The target is ISBma1, a transposase from Pseudomonadota.

Target sequence: MERVEWPQGEERTLSLYLKPVSKVMYCEQCGARCQQIHETTVRRVRDLPLFEYRVVLHVPRRRVWCEHCGGPRLEKLAWLGRYQRVTERFAKACEKLLQAASVQAVAAFYELGWHTVKSIDKMRLRARVAEPDWSTIRYLAMDEFALHKGHRYATVVVDPIGRQVLWVGPGRSRETARAFFEQLPEGVAERIEAVAIDMTTAYELEIKEQCPQAEIVFDLYHVVAKYGREVIDRVRVELTL

Starting minibinder: MANLETDEEAEEIIKELAKRKGLTEEEALKRLLFQAQVMAFGSDDPYLLSYIEQIARLYEKVISR

A model of the two together, with the target as the first chain:
Amino acid sequence: MERVEWPQGEERTLSLYLKPVSKVMYCEQCGARCQQIHETTVRRVRDLPLFEYRVVLHVPRRRVWCEHCGGPRLEKLAWLGRYQRVTERFAKACEKLLQAASVQAVAAFYELGWHTVKSIDKMRLRARVAEPDWSTIRYLAMDEFALHKGHRYATVVVDPIGRQVLWVGPGRSRETARAFFEQLPEGVAERIEAVAIDMTTAYELEIKEQCPQAEIVFDLYHVVAKYGREVIDRVRVELTL
Amino acid sequence: MANLETDEEAEEIIKELAKRKGLTEEEALKRLLFQAQVMAFGSDDPYLLSYIEQIARLYEKVISR
Repeated sequence: MERVEWPQGEERTLSLYLKPVSKVMYCEQCGARCQQIHETTVRRVRDLPLFEYRVVLHVPRRRVWCEHCGGPRLEKLAWLGRYQRVTERFAKACEKLLQAASVQAVAAFYELGWHTVKSIDKMRLRARVAEPDWSTIRYLAMDEFALHKGHRYATVVVDPIGRQVLWVGPGRSRETARAFFEQLPEGVAERIEAVAIDMTTAYELEIKEQCPQAEIVFDLYHVVAKYGREVIDRVRVELTL
Repeated sequence: MANLETDEEAEEIIKELAKRKGLTEEEALKRLLFQAQVMAFGSDDPYLLSYIEQIARLYEKVISR
């Protein structure tokens, strides 16, 4: 640690100025070991509070030359979350409180930006979905569900044959369905044989664009809705608690 | 935490925190351990557990003097 700056008066921000502890660096994108520094910038990162003190880290972020990726990349810091605004340990503390409180309440409690906590909440949901074996997926079912109050919606995508949740994302729009397809590994969308949806959903046009070979099926809604309700009820509990 | 601060660096911060709060080092560490346990209650996250263990090590060092 290079410097500690304690607040004065009624200020409650404790600033920690870090320096690199290791000369060994890893590419954030591919994990390859790197040795050449391209540049260093400083980023403000929130960490766990110490009593009432708001802890702000001033983190030197080294951009390294990654020979495997063929260009400059940020170094990987295991303790820094993917969004680079909070430490991983602080993000995990936020995730714990999000089991019992709203995004707005957690943001107020930890004195974080609403969008910062919302990003943590989204990452938590993604990390809880088991990684599917995409090579075996041939059938999809997509449905929407209402989150608790506020007219917010989520989309769930399931494998109706394997009876597993493949994806959960915010919204019920065509753009929501597009986000699912954009994250698929190459070749998966081309292998889809059928997609089950409700006739009234916004997903049909995106399915036709992404999976033109797939049959759109409307008569599986009740089976998908039952399976999706069990997942929806679990997700709703995690989001409202 | 091994990647953020050493036990020596954390100890220096906690000594200054204790001074500012009018607490002994022992009292400050005891309260920090409680706060950390509340934040991490029921968690299996290795980064939170490592933070708790660091505070606990420093607390044990102080009470053994």

All structures and binding effects described here are computed, not measured.

## Candidate 1: A28V + D45T

What happens when binder A28, which grazes target F51, grows to valine, and D45, resting on target K92 near the like-charged E88, becomes threonine?

Prediction: The modelled interaction gets weaker. V28 meets F51 and T45 stays on K92, but binder Q35 loses its hydrogen bond to the F51 backbone. That loss may outweigh any relief from charge repulsion.

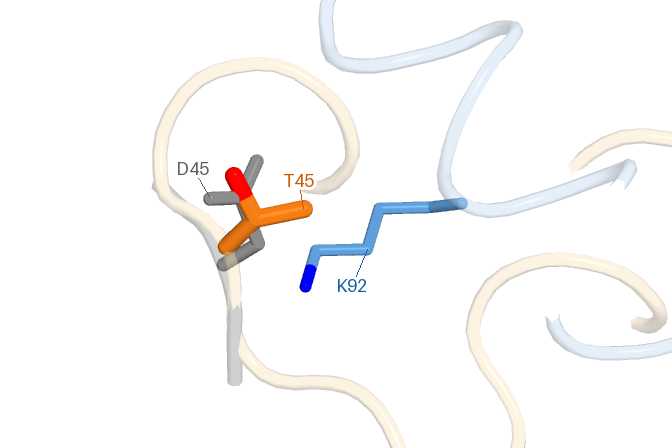
D45T beside target K92, with the old side chain gray, the new one orange and target residues blue. Dashes in these pictures mark polar contacts in a single prediction; some don't hold up in repeat predictions, and the text doesn't count them.

## Candidate 2: A28W + L32T

How does the binder's second helix respond to tryptophan at A28, beside target F51, and threonine at L32, which lies against target L50 and F51?

Prediction: The pair ranks far lower, with no reliable pose. Crowding and lost hydrophobic contact are both plausible causes.

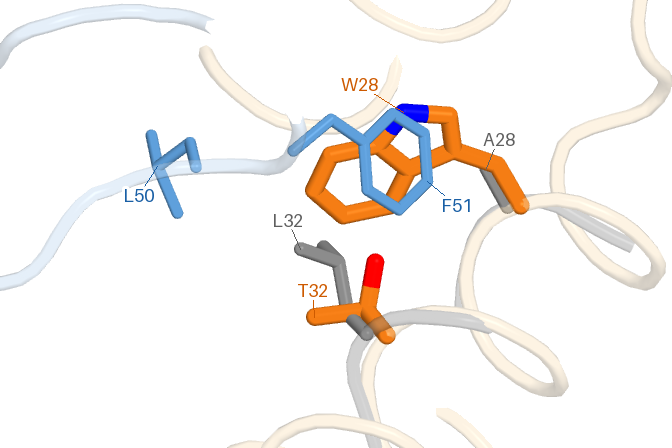
A28W and L32T, overlaid on the earlier pose, near target L50 and F51.

## Candidate 3: N3W + L17W

What does tryptophan do in place of binder N3, which touches target W79, and L17, which sits among target W6, F51 and Y53?

Prediction: The ranking is about the same, so the starting design stays. W3 moves to target R89, while W17 keeps its aromatic neighbors and hydrogen-bonds to target E52. Binder E5 loses its salt bridge to R89, perhaps offsetting the gains.

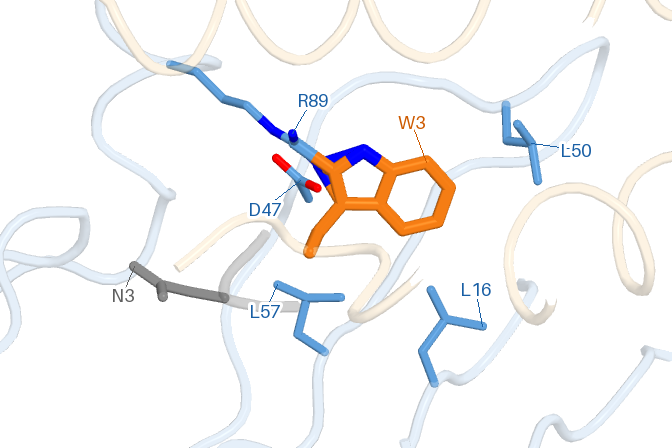
N3W with target L16, D47, L50, L57 and R89.

## Candidate 4: E9Q + R31Q

Does charge matter at binder E9, hydrogen-bonded to the backbone of target M1, or R31, which leans on target F51?

Prediction: The candidate scores roughly level. The pose shifts, but both glutamines preserve those contacts, which apparently need no charge.

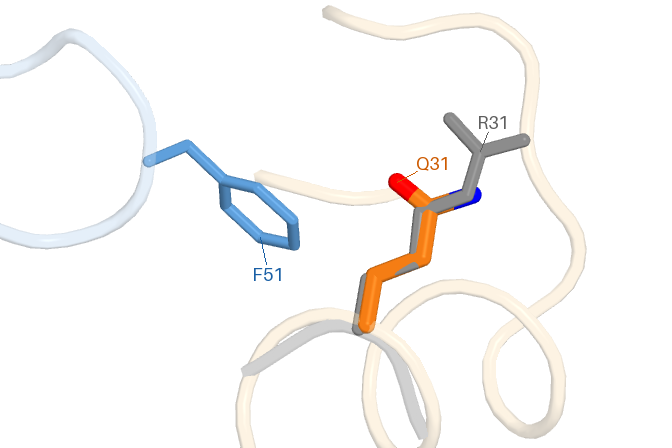
R31Q next to target F51.

## Candidate 5: F34Y + Y47W

What comes of enlarging binder F34, which has no consistent target contact, and Y47, which touches target A78, W79 and E88?

Prediction: The modelled interaction gets stronger, making this the running best. Y34 hydrogen-bonds to the backbone of target M142 and A196 and rests against D143, D198 and L220. W47 trades W79 for R89. The new hydroxyl plausibly anchors the second helix, though either mutation could be responsible.

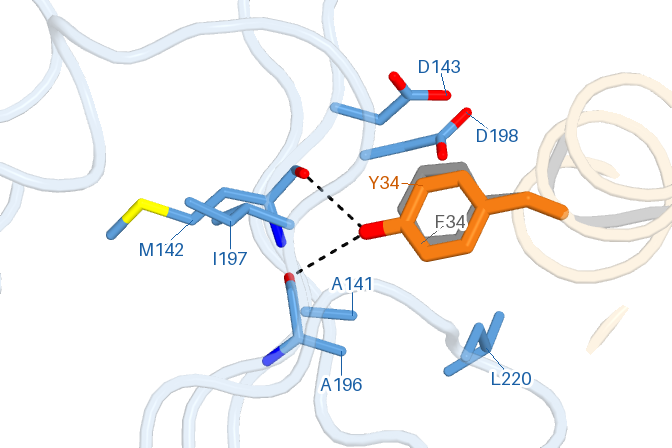
F34Y among target residues including M142, D143, A196 and L220.

## Candidate 6: Q35E + Q37M

What if binder Q35, hydrogen-bonded to the target F51 backbone, turns acidic, while Q37, against target L220, becomes methionine?

Prediction: The change is computed to be highly unfavorable, and no dependable pose emerges. Glutamate cannot donate a hydrogen bond as glutamine can, which may contribute.

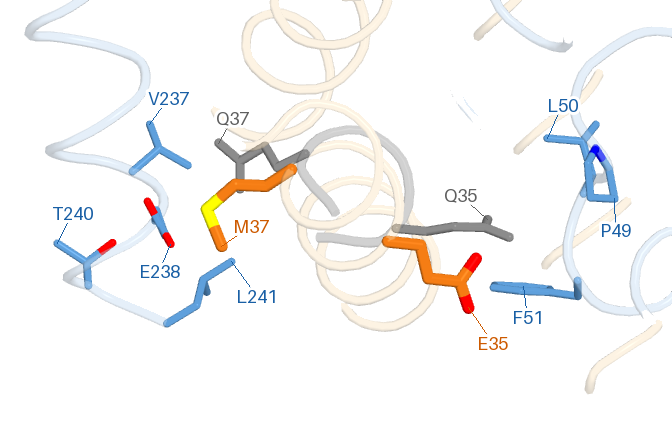
Q35E and Q37M with target P49 to F51, V237, E238, T240 and L241.

## Candidate 7: Q37M + M39L

How does Q37M, beside target L220, fare alongside leucine at binder M39, which contacts target L48 and P49?

Prediction: This scores below the running best. M37 still touches L220, but L39 meets target Y110 instead of L48 and P49. Branched leucine may fit that hydrophobic surface less well than flexible methionine.

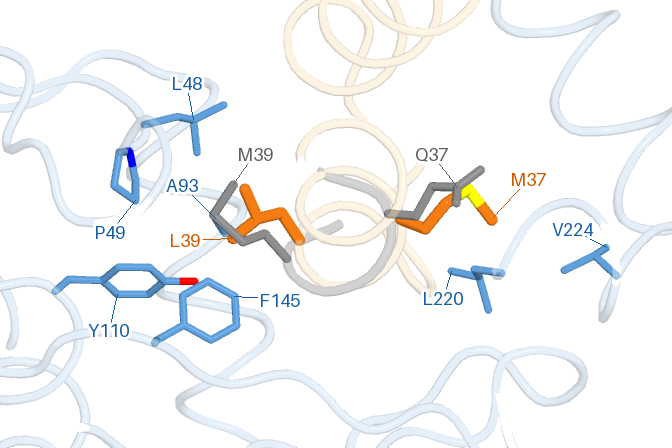
Q37M and M39L near target L48, P49, Y110 and L220.

## Candidate 8: Q35E + F41W

What about Q35E, at the hydrogen bond to target F51, with tryptophan at binder F41, which lies over target V158 and R163 to V165?

Prediction: The result is inferior by the score. In a shifted pose, W41 exchanges V165 for target Y227 and makes a backbone hydrogen bond to target K96. E35 touches F51 without hydrogen bonding, a likely cost in both Q35E candidates.

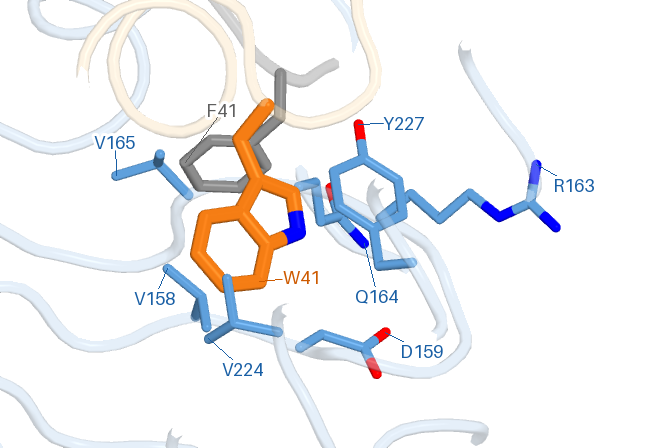
F41W near target V158, R163, Q164, V165 and Y227.

## Candidate 9: E16W + R31K

What follows when binder E16, against target W6, becomes tryptophan, and R31, touching target F51 and M199, becomes lysine?

Prediction: The candidate ranks lower. W16 spreads onto target P7 and Y53, but binder I13 loses target M1 and V4, and L17 loses W6. K31 retains only F51. The large ring may push its helix neighbors off the target.

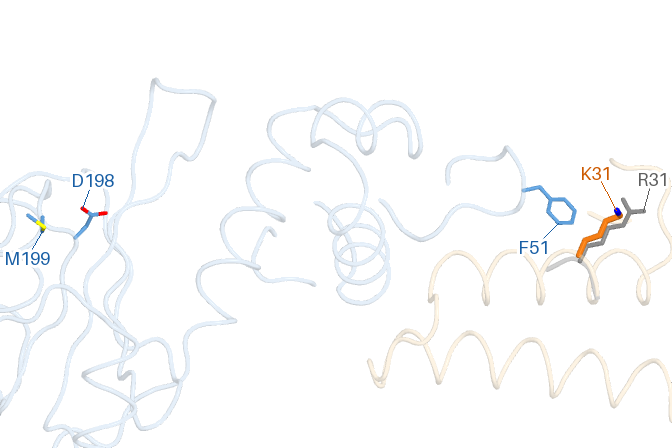
R31K with target F51, D198 and M199.

## Candidate 10: L4F + L17F

How does phenylalanine suit binder L4, on target W79 and R89, and L17, among target W6, F51 and Y53?

Prediction: It scores far below the running best, and the pose is uncertain. Position 17 accepted tryptophan earlier, so suspicion falls on L4F, although it was never tested alone.

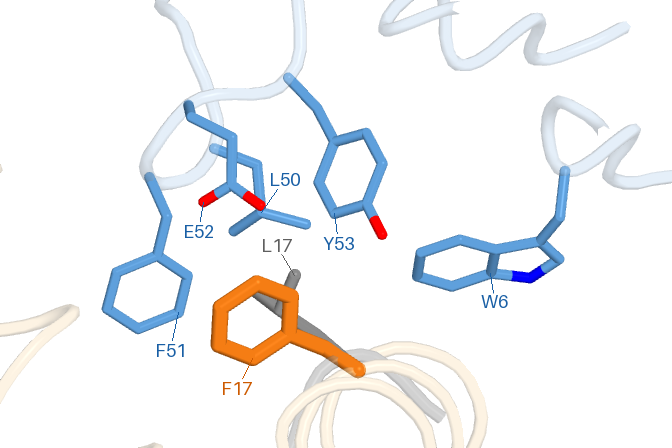
L17F with target W6 and L50 to Y53.

## Candidate 11: M1D + D45S

What is the effect of aspartate at binder M1, which has no lasting target contact, and serine at D45, beside target K92?

Prediction: The pair is computed to be unfavorable. D1 finds no partner, S45 stays on K92, and binder L33 loses target Y221. Removing negative charge near the lysine may be the cost.

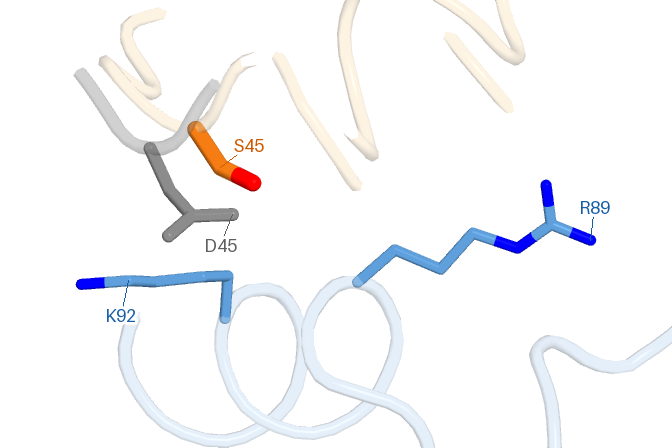
D45S near target R89 and K92.

## Candidate 12: E5F + L49R

What happens with phenylalanine at binder E5, now only brushing target M1 and R89, and arginine at L49, which touches target R236?

Prediction: This ranks higher and becomes the running best. F5 settles against target M1, L16 and L18, the pose shifts, and binder Y34 now hydrogen-bonds to target D143. R49 sits near the like-charged target R234, so covering the hydrophobic patch with F5 is the likelier benefit.

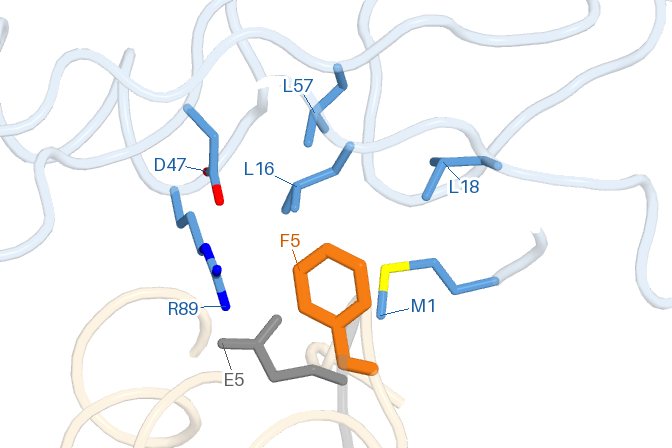
E5F with target residues including M1, L16, L18 and R89.

## Candidate 13: E9D + I52A

What does shortening do to binder E9, hydrogen-bonded to target M1, and I52, which contacts target V231?

Prediction: The modelled interaction gets much weaker. D9 keeps its hydrogen bond, but A52 no longer reaches the target, and binder Y34 and Q35 lose their bonds to target D143 and F51. I52 probably helps seat the binder.

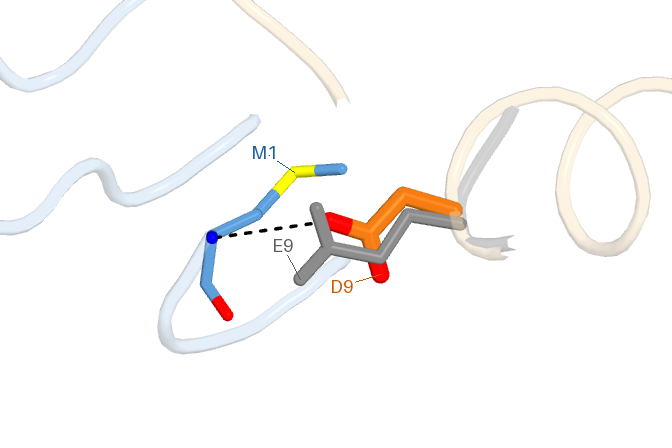
E9D beside target M1.

## Candidate 14: L17Y + R49Q

What changes with tyrosine at binder L17, among target W6, F51 and Y53, and glutamine at R49, near target R234?

Prediction: The score hardly moves, and the running best stands. Y17 adds a hydrogen bond to target E52, while binder K21 and L23 lose target F51. Q49 makes no steady contact, suggesting that the arginine contributes little.

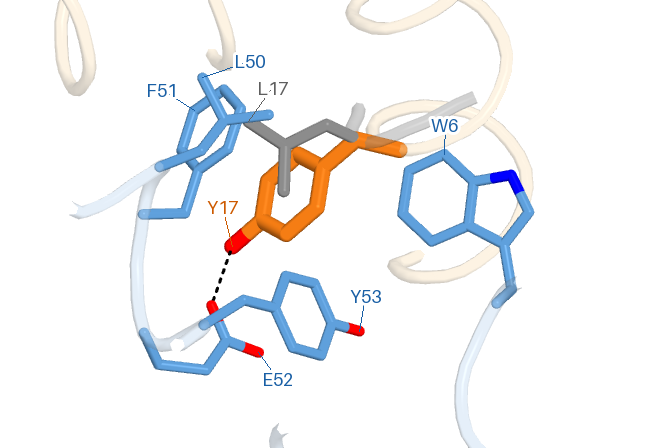
L17Y with target W6 and L50 to Y53.

## Candidate 15: E16I + A56F

How do larger hydrophobic surfaces work at binder E16, on target W6, and A56, on target I232?

Prediction: They are inferior by the score. I16 keeps W6 and F56 adds target R236, but binder I52 slips from target V231 to I232. The ring may be too bulky for close helix packing.

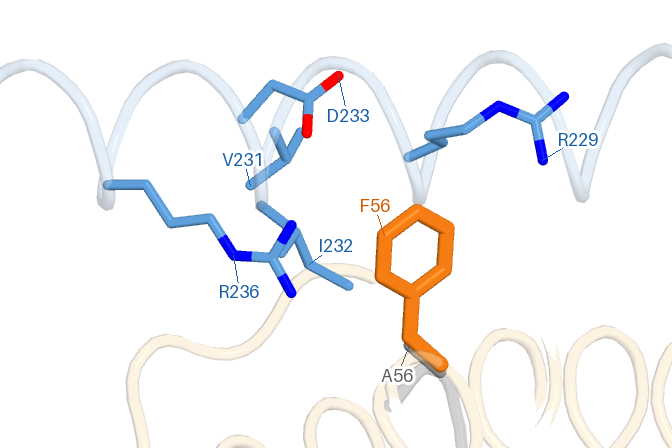
A56F near target V231, I232 and R236.

## Candidate 16: D45G + R49H

What if binder D45, against target K92, loses its side chain, and R49, near target R234, becomes histidine?

Prediction: The candidate ranks lower. H49 contacts target V231 and V235, but G45 leaves K92. Lost contact and a looser loop are possible explanations.

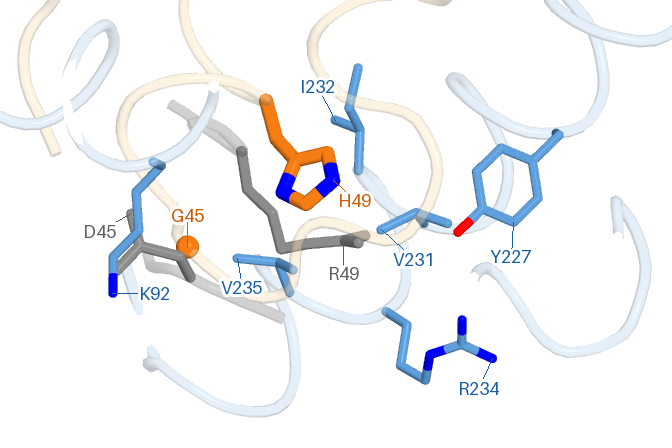
D45G and R49H with target K92, V231, R234 and V235.

## Candidate 17: D45N + A56Y

How does the binder take asparagine at D45, beside target K92, and tyrosine at A56, against target I232?

Prediction: The modelled interaction weakens. N45 stays on K92, Y56 moves to target Y221, and binder Y34 loses Y221, V224 and its bond to D143. Again, a ring at 56 seems to disturb existing contacts.

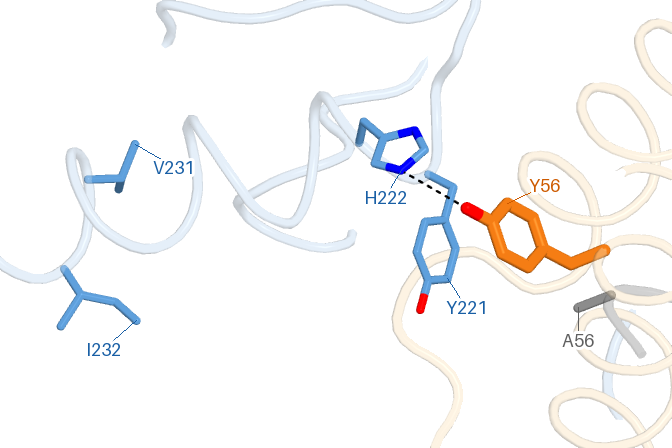
A56Y with target Y221, H222, V231 and I232.

## What the predictions favor

Candidate 12 is best overall. Carrying E5F + F34Y + Y47W + L49R, it ranks far above the start, with a confidently predicted interface.

Final minibinder: MANLFTDEEAEEIIKELAKRKGLTEEEALKRLLYQAQVMAFGSDDPWLRSYIEQIARLYEKVISR

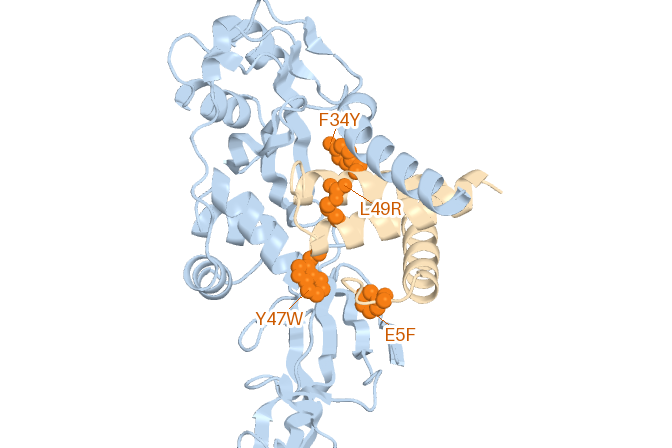
The final complex, with the target pale blue, the binder pale orange and mutated side chains as orange spheres.

Because mutations came in pairs, individual preferences are inferences. The predictions favor covering the target's hydrophobic patches: binder F5 on M1, L16 and L18, binder L32 on L50 and F51, binder M39 on L48 and P49, and binder I52 on V231. Rings suit binder positions 41, over target V158, and 47, against target W79 and R89. Hydrogen-bond donors are favored at binder Y34 and Q35, facing target D143 and F51.

Binder position 17 tolerates leucine, tyrosine or tryptophan, and 49 appears flexible. Keep binder L4, E16, Q37 and D45, since every candidate replacing them scores lower. Avoid added bulk at 28 and 56, an acid at 35, and shrinking 32 or 52.